User: The target is a DUF551 domain-containing protein from Gammaproteobacteria. Where does this nanobody sit on it?

Target: MSDIFIIQSTEVFSRLSASHPSVEVWQDSEFSDDGYAYYWLVANSDGETRMLAYIRCKDGGCEQRTYDLEGDDLWIPAGTAAA

Starting nanobody: QVQLQESGGGLVMTGGSLRLSCAVSGRILSFYAMAWFRQAPGKEREFVSGMISGVSGPYSADSVKDRFTISRDKTKNTVYLQMNSLKPEDTAVYYCAAGRVTPGTRLSSPTDYSYWGQGTQVTVSS

Backbone model:
């Protein structure tokens, strides 16, 4: 199952798609040494491109980047969209 | 810090081509967008074309997307704007810009870019 399909099935993707008319997945190839693939979730509408979230995937699981109280990267599960 | 310097502007006939260069000095960290903006007299600065470090494919304003192409040469630390099929309405000062990309960033918004060059004039005559 492709990362893009998995990302599109996540809670984070579902929530952003409810708030934005079109959400695309753009792969970031800059970081590939750690076994993760990296992706931006992006909204394109009204002539504007807005970056929404940063996602990494490994072994069929995906995580969203956020930050802890000290401002360091914190990766949390992207979740599974509710049925 | 990052410093940007544009070059390659000039006078060109309608239908002609120019390649703008943006020399980048200093350290660009991961998750940076690089973009070209332009400003004609009496108008607001408008987005032309951009790219994100690591992301395949550039993005461009509709008015130029078949004619202008942004690219990057990492070995020379230089960003280019190839401009083809130039029209008089392309006359403007062209600016190179760089900014950090985070959730919430608007790629076509000049306020989301922290680093700017001084600009290079492009004039397209009939």
């Amino acid at each position: 199952m492709s990362d893009i399909f998995i990302i599109q099935s996540t809670e984070v993707f579902s929530r952003l798609s409810a708030s934005h008319p079109s959400v695309e997945v753009w792969q970031d190839s800059e970081f590939s040494d750690d076994g993760y693939a990296y992706y931006w979730l992006v909204a394109n509408s009204d002539g504007e491109t807005r970056m929404l979230a940063y996602i990494r995937c490994k072994d069929g699981g995906c995580e969203q980047r956020t930050y802890d109280l000290e401002g360091d990267d914190l990766w949390i599960p992207a979740g599974t969209a509710a049925a | 810090q990052v410093q940007l310097q544009e070059s390659g502007g000039g006078l060109v006939m309608t239908g002609g081509s120019l390649r703008l260069s943006c020399a980048v000095s200093g350290r660009i960290l991961s998750f940076y967008a690089m973009a070209w903006f332009r400003q004609a007299p009496g108008k607001e600065r408008e987005f032309v074309s951009g790219m994100i470090s690591g992301v395949s494919g550039p993005y461009s304003a509709d008015s130029v997307k078949d004619r202008f192409t942004i690219s990057r040469d990492k070995t020379k630390n230089t960003v280019y704007l190839q401009m083809n099929s130039l029209k008089p309405e392309d006359t403007a000062v062209y600016y190179c810009a760089a900014g950090r990309v985070t959730p919430g960033t608007r790629l076509s918004s000049p306020t989301d870019y922290s680093y700017w060059g001084q600009g290079t004039q492009v004039t397209v005559s009939s």

Expert: The modelled site spans target strands bearing Trp26, Trp40, Glu48 through Tyr54, and Arg65, plus the loop from Asp28 to Phe31. Numbering is sequential along each chain, with no antibody scheme. Every structure and outcome here is a computed prediction, with no lab measurement behind it. Each round mutates the baseline, the best nanobody so far.

User: The first round is Gly54→Arg + Ser109→Arg. In CDR2, Gly54's backbone hydrogen-bonds to target Ser29 and Glu30, while CDR3's Ser109 grazes target Glu48. What happens?

Expert: The pair is predicted to weaken binding. No reliable pose emerges. Glycine may suit the close approach to the target loop, but either mutation could be responsible.

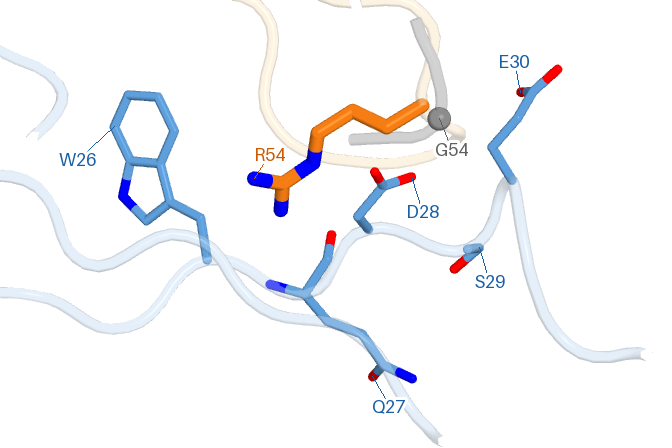
Gly54→Arg overlaid on the earlier pose near target Trp26 through Glu30, with old side chains gray, new ones orange and target residues blue. Dashes in these pictures mark polar contacts in a single prediction; the description keeps to bonds found in a majority of the models.

User: And Gly104→Ile + Arg106→Leu in CDR3? Gly104 pairs backbones with target Met51, and Arg106 lies against target Glu48 and Arg50.

Expert: Binding is predicted to weaken sharply, and the nanobody's placement becomes uncertain. A branched side chain at 104 could obstruct the backbone pairing.

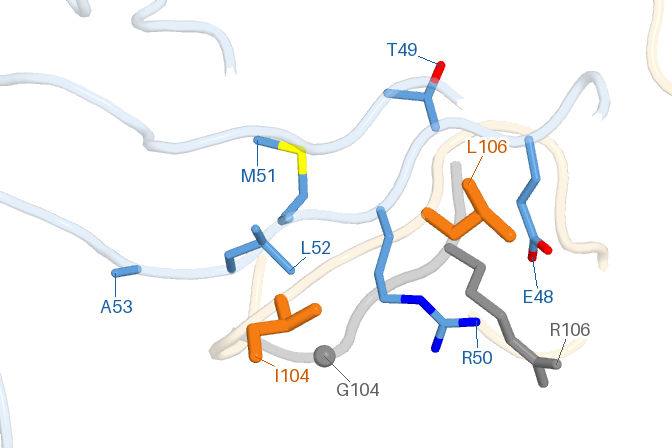
Gly104→Ile + Arg106→Leu overlaid on the earlier pose, beside target Glu48 through Ala53.

User: What about Ser30→Trp + Gly54→His + Thr105→Ile? CDR1's Ser30 touches target Phe31, Gly54 bonds to the target loop, and Thr105 meets target Met51 through packing and a backbone hydrogen bond.

Expert: Together they are predicted to weaken binding greatly, leaving no dependable pose. All three add bulk, so crowding is plausible.

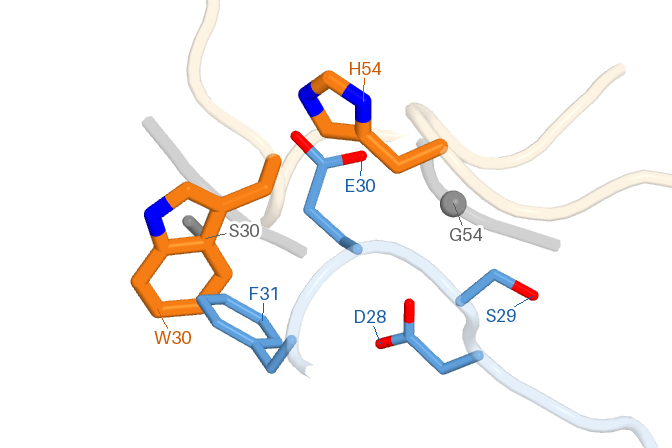
Ser30→Trp + Gly54→His overlaid on the earlier pose, near target Asp28 through Phe31.

User: Leu107 rests against target Trp26, Thr49 and Met51, pairing backbones with Thr49. What does Leu107→Val do?

Expert: It is predicted to weaken binding severely. The new contacts are unresolved, but valine is shorter and branches nearer the backbone, so it may miss the hydrophobic surface leucine reaches.

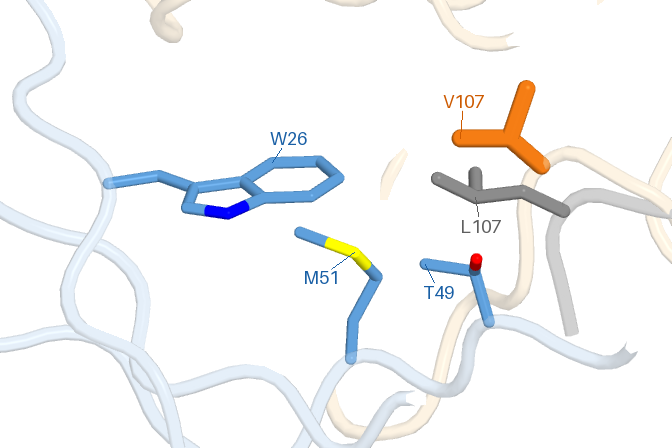
Leu107→Val overlaid on the earlier pose, with target Trp26, Thr49 and Met51.

User: How about Ser56→Phe, where the CDR2 serine just brushes target Gln27?

Expert: Predicted binding weakens drastically, with no clear placement. Even a position with little contact may lack room for an aromatic ring.

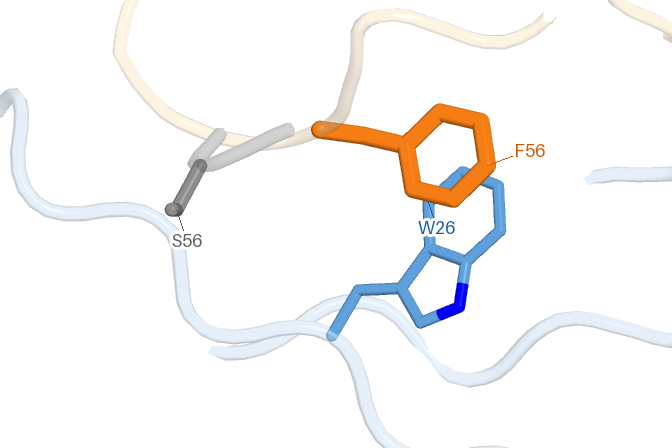
Ser56→Phe overlaid on the earlier pose, near target Trp26.

User: And Arg106→Val? The arginine contacts target Glu48 and the positively charged Arg50.

Expert: This is predicted to strengthen binding and becomes the baseline. Valine keeps both contacts, probably while relieving repulsion from Arg50. Its branched shape also suits an extended backbone alongside a target strand.

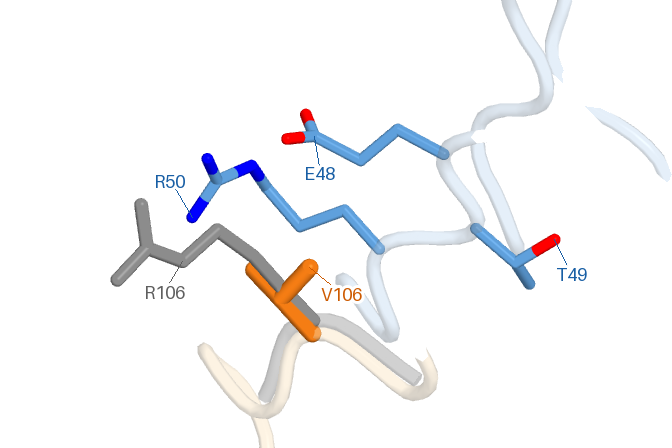
Arg106→Val beside target Glu48, Thr49 and Arg50.

User: What of Ser30→Glu + Phe31→Leu? Both CDR1 residues touch the target's Phe31, and the nanobody's Phe31 also meets target Tyr54.

Expert: The pair is predicted to strengthen binding and joins Val106 in the baseline. Glu30 still touches target Phe31 and forms a salt bridge with Arg65, while Leu31 settles against target Trp40 and Tyr54. Together these apparently outweigh some costs: Glu30 nears the like-charged target Asp73, nanobody Arg100 nears target Arg65, and nanobody Ser53 loses a hydrogen bond to target Glu30.

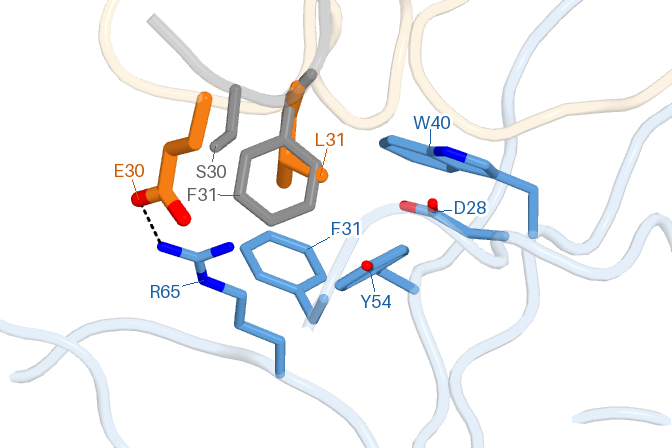
Ser30→Glu + Phe31→Leu among target Asp28, Phe31, Trp40, Tyr54 and Arg65.

User: CDR3's Ser114 has no lasting target contact. Does Ser114→Asp matter?

Expert: It is predicted to weaken binding. Aspartate makes no stable contact either, and although nanobody Tyr59 now touches target Trp26, the contacts don't explain the loss.

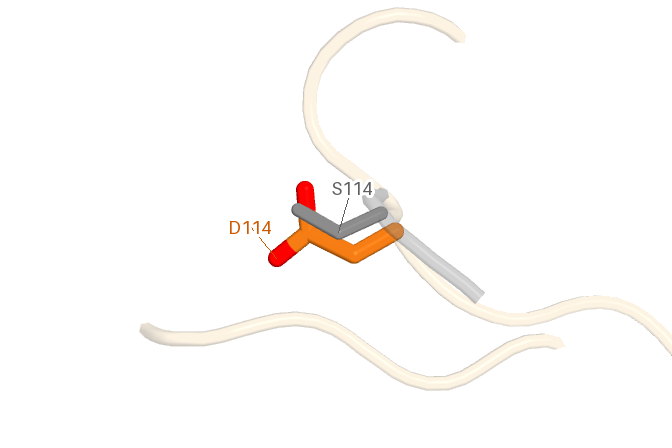
Ser114→Asp, with no target residue close enough to draw.

User: And Ser56→Lys + Thr105→Lys? Ser56 skims target Gln27, while Thr105 lies on target Met51 and bonds to its backbone.

Expert: Much weaker binding is predicted, without a trustworthy pose. Long, charged side chains may fit poorly here, particularly against methionine.

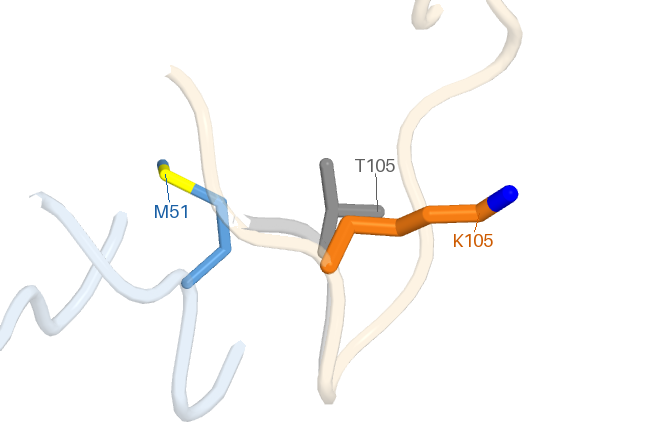
Thr105→Lys beside target Met51.

User: What about Gly104→Ser + Leu107→Ile? These positions pair backbones with target Met51 and Thr49 respectively, and Leu107 packs against both.

Expert: They are predicted to weaken binding markedly. No firm pose remains, suggesting that this stretch needs glycine's small size, leucine's shape, or both.

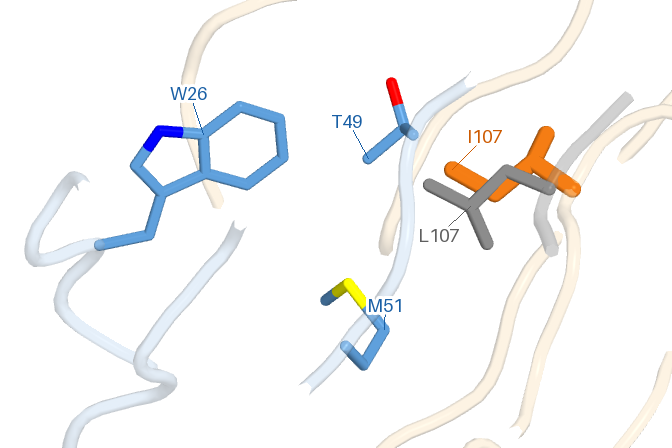
Leu107→Ile with target Trp26, Thr49 and Met51.

User: Val106 sits against target Glu48 and Arg50. What follows from the reversal, Val106→Arg?

Expert: Binding is predicted to weaken greatly, and the pose becomes unreliable. Renewed repulsion from Arg50 is a likely contributor. The starting nanobody holds a pose with arginine, so the penalty may depend on the CDR1 mutations.

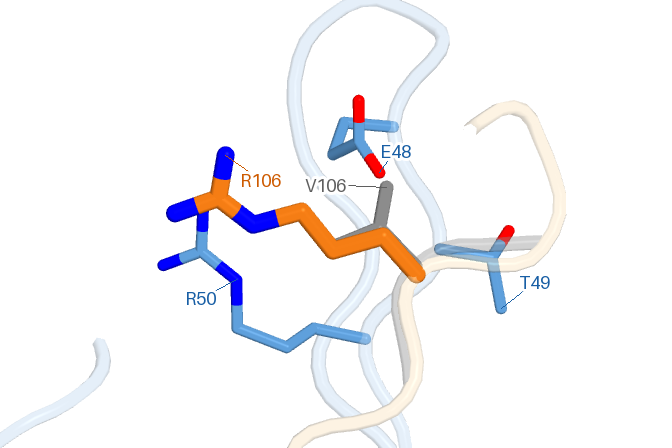
Val106→Arg near target Glu48, Thr49 and Arg50.

User: And Thr102→Val, where the CDR3 threonine lightly touches target Trp40 and Met51?

Expert: Predicted binding is essentially unchanged, and the baseline keeps threonine. The similarly shaped valine makes the same glancing contacts, so the hydroxyl probably contributes little.

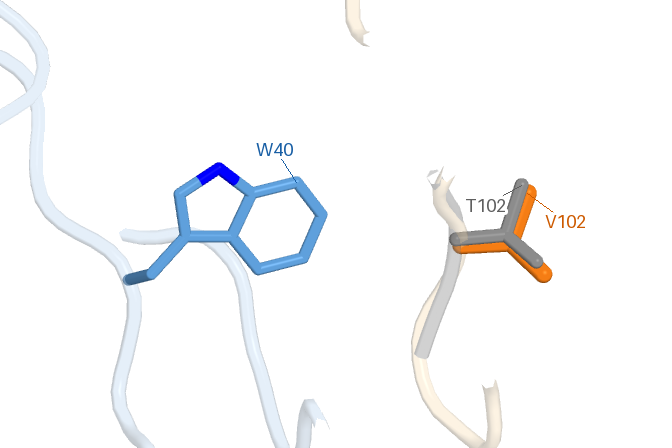
Thr102→Val beside target Trp40.

User: How does Pro103→Tyr + Val106→Leu fare? Pro103 nestles against target Trp40 and Leu52, and Val106 against target Glu48 and Arg50.

Expert: The combination is predicted to weaken binding severely. Its contacts are uncertain, but swapping a compact, rigid proline for tyrosine could distort or crowd CDR3.

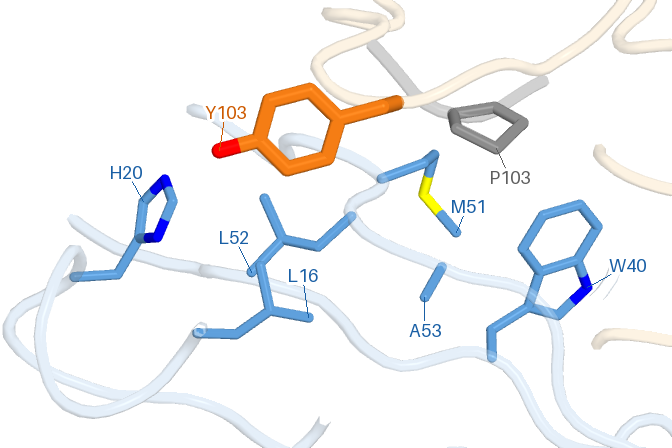
Pro103→Tyr among target Leu16, His20, Trp40, Met51, Leu52 and Ala53.

User: And Ile52→Ser + Val101→Leu? CDR2's Ile52 covers target Trp26 and Met51, while CDR3's Val101 covers target Trp40 and Met51.

Expert: Predicted binding weakens steeply, with no settled placement. Serine may give up hydrophobic packing, and leucine may overfill valine's space.

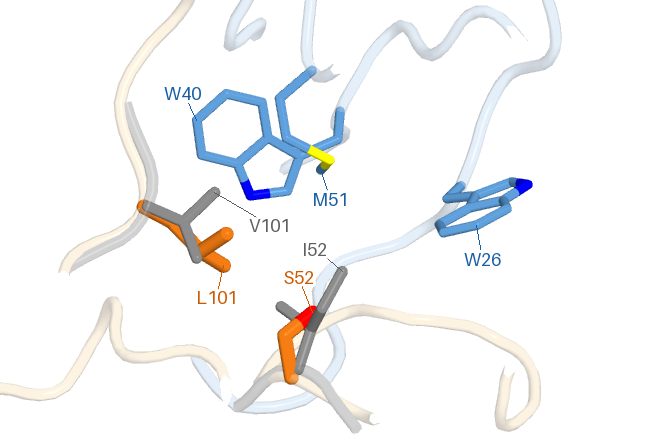
Ile52→Ser + Val101→Leu around target Trp26, Trp40 and Met51.

User: What about Thr102→Ile + Pro103→Val + Leu107→Arg? Thr102 grazes target Trp40 and Met51, Pro103 meets target Trp40 and Leu52, and Leu107 holds target Thr49 and Met51.

Expert: These are predicted to weaken binding sharply, and no convincing pose results. Losing proline's rigidity or putting a charge on hydrophobic surface could each contribute.

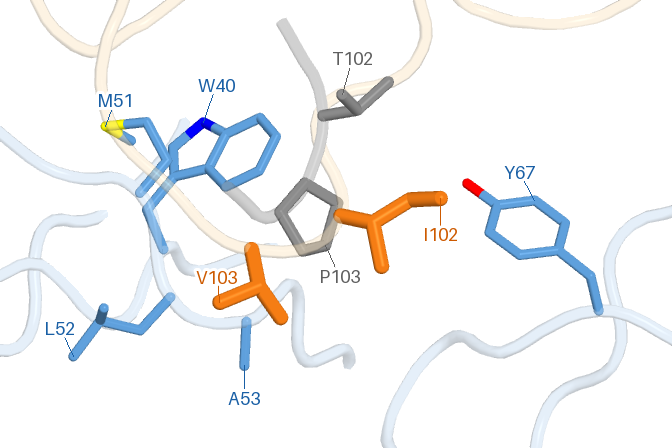
Thr102→Ile + Pro103→Val near target Trp40, Met51, Leu52, Ala53 and Tyr67.

User: Ile52 and Val101 share target Met51 and touch its neighbors Trp26 and Trp40 respectively. What does Ile52→Leu + Val101→Tyr do?

Expert: Far weaker binding is predicted, with the arrangement unresolved. Both replacements can make hydrophobic contacts, so shape and size probably matter too.

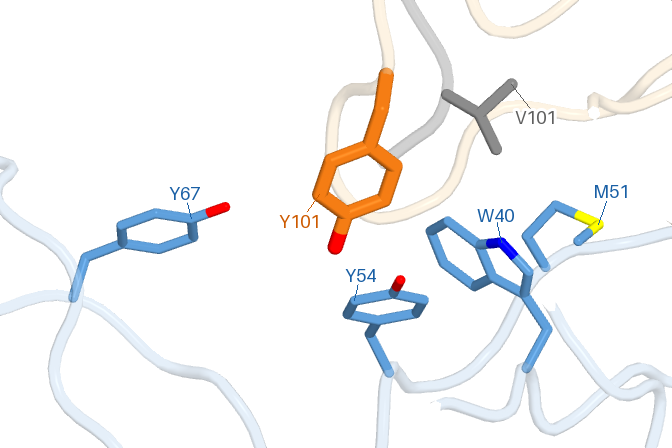
Val101→Tyr overlaid on the earlier pose, with target Trp40, Met51, Tyr54 and Tyr67.

User: And Ser53→Arg, where the CDR2 serine makes faint contact with target Asp28 and Glu30?

Expert: It is predicted to weaken binding. Yet Arg53 packs against target Glu30 and forms a salt bridge, nanobody Arg72 bridges to that glutamate too, and Gly54 gains a backbone hydrogen bond to target Ser29. These gains don't explain the result, though stripping water from charged groups can offset their attraction.

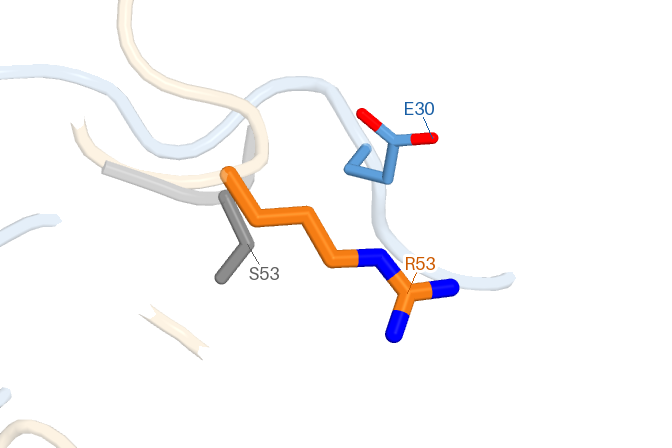
Ser53→Arg beside target Glu30.

User: What of Leu31→Phe + Val55→Tyr + Ser56→Pro? Leu31 contacts target Trp40 and Tyr54, Val55 rests on target Trp26, and Ser56 brushes target Gln27.

Expert: The trio is predicted to weaken binding greatly, leaving the pose in doubt. The larger rings may crowd the interface, or proline may reshape CDR2.

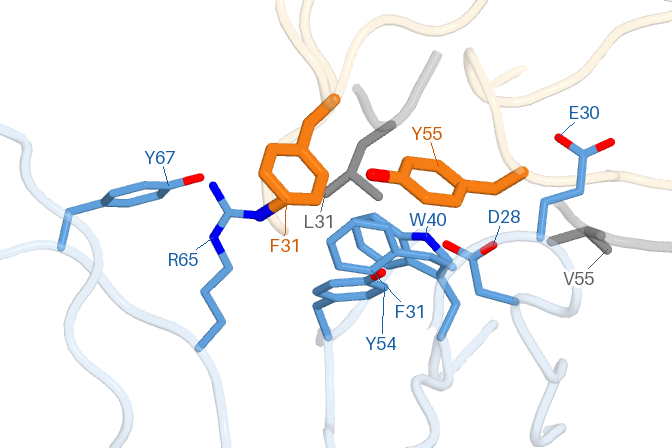
Leu31→Phe + Val55→Tyr among target Asp28, Glu30, Phe31, Trp40, Tyr54, Arg65 and Tyr67.

User: And Leu29→Ser + Gly57→Asn + Ser114→Asp, one in each CDR? None of the old residues consistently touches the target.

Expert: This set is predicted to strengthen binding and becomes the baseline. The new residues make no lasting contact either, but nanobody Arg100 is no longer close to target Arg65. An indirect shift in the loops may ease that repulsion. Since Ser114→Asp alone is unfavorable, the gain presumably needs at least one of its partners.

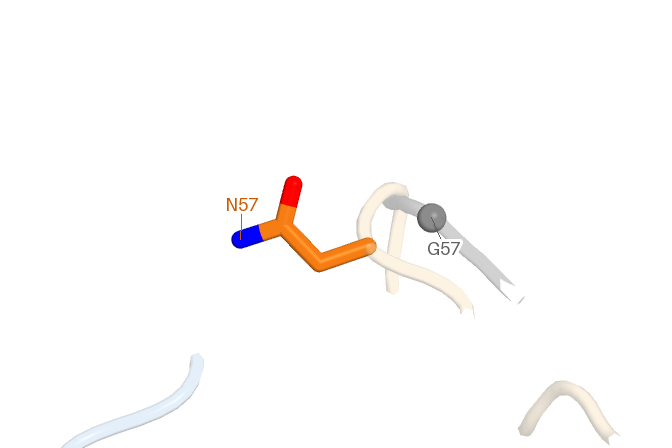
Gly57→Asn, with no target residue close enough to draw.

User: Which design comes out best overall?

Expert: That baseline, carrying Leu29→Ser + Ser30→Glu + Phe31→Leu + Gly57→Asn + Arg106→Val + Ser114→Asp. Its interface is confidently modelled, and it is predicted to bind far more strongly than the start.

Final nanobody: QVQLQESGGGLVMTGGSLRLSCAVSGRISELYAMAWFRQAPGKEREFVSGMISGVSNPYSADSVKDRFTISRDKTKNTVYLQMNSLKPEDTAVYYCAAGRVTPGTVLSSPTDYDYWGQGTQVTVSS

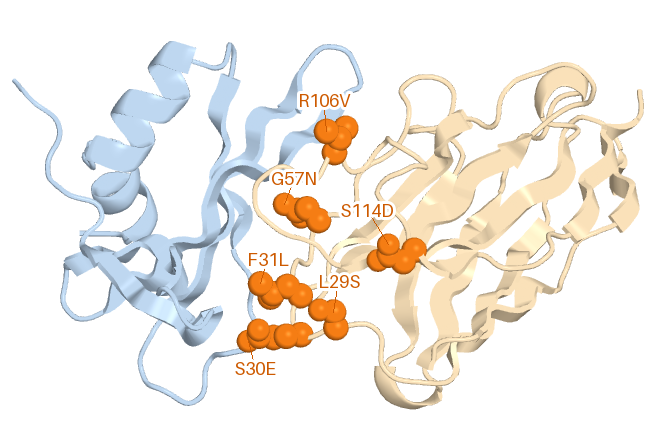
The final complex, with the target pale blue, the nanobody pale orange and side chains that differ from the start as orange spheres.

User: So what does this target want from a binder?

Expert: The predictions favor a CDR3 that pairs backbones with target Thr49 and Met51 through Gly104, Thr105 and Leu107. Single mutations support leucine's reach at 107 and an uncharged valine at 106, beside target Arg50.

Around that stretch, nanobody Ile52, Val55, Val101 and Pro103 cover the hydrophobic surface of target Trp26, Trp40, Met51 and Leu52 with compact side chains, while Gly54 bonds to the target loop. In CDR1, Glu30 and Leu31 are favored as a pair, offering an acid to target Arg65 and aliphatic packing to the aromatic rings.

The predictions disfavor arginine at nanobody positions 53 and 106, phenylalanine at 56 and valine at 107. Added bulk at 54, 55, 101 and 103 through 105 also looks risky, though that evidence comes only from combined mutations.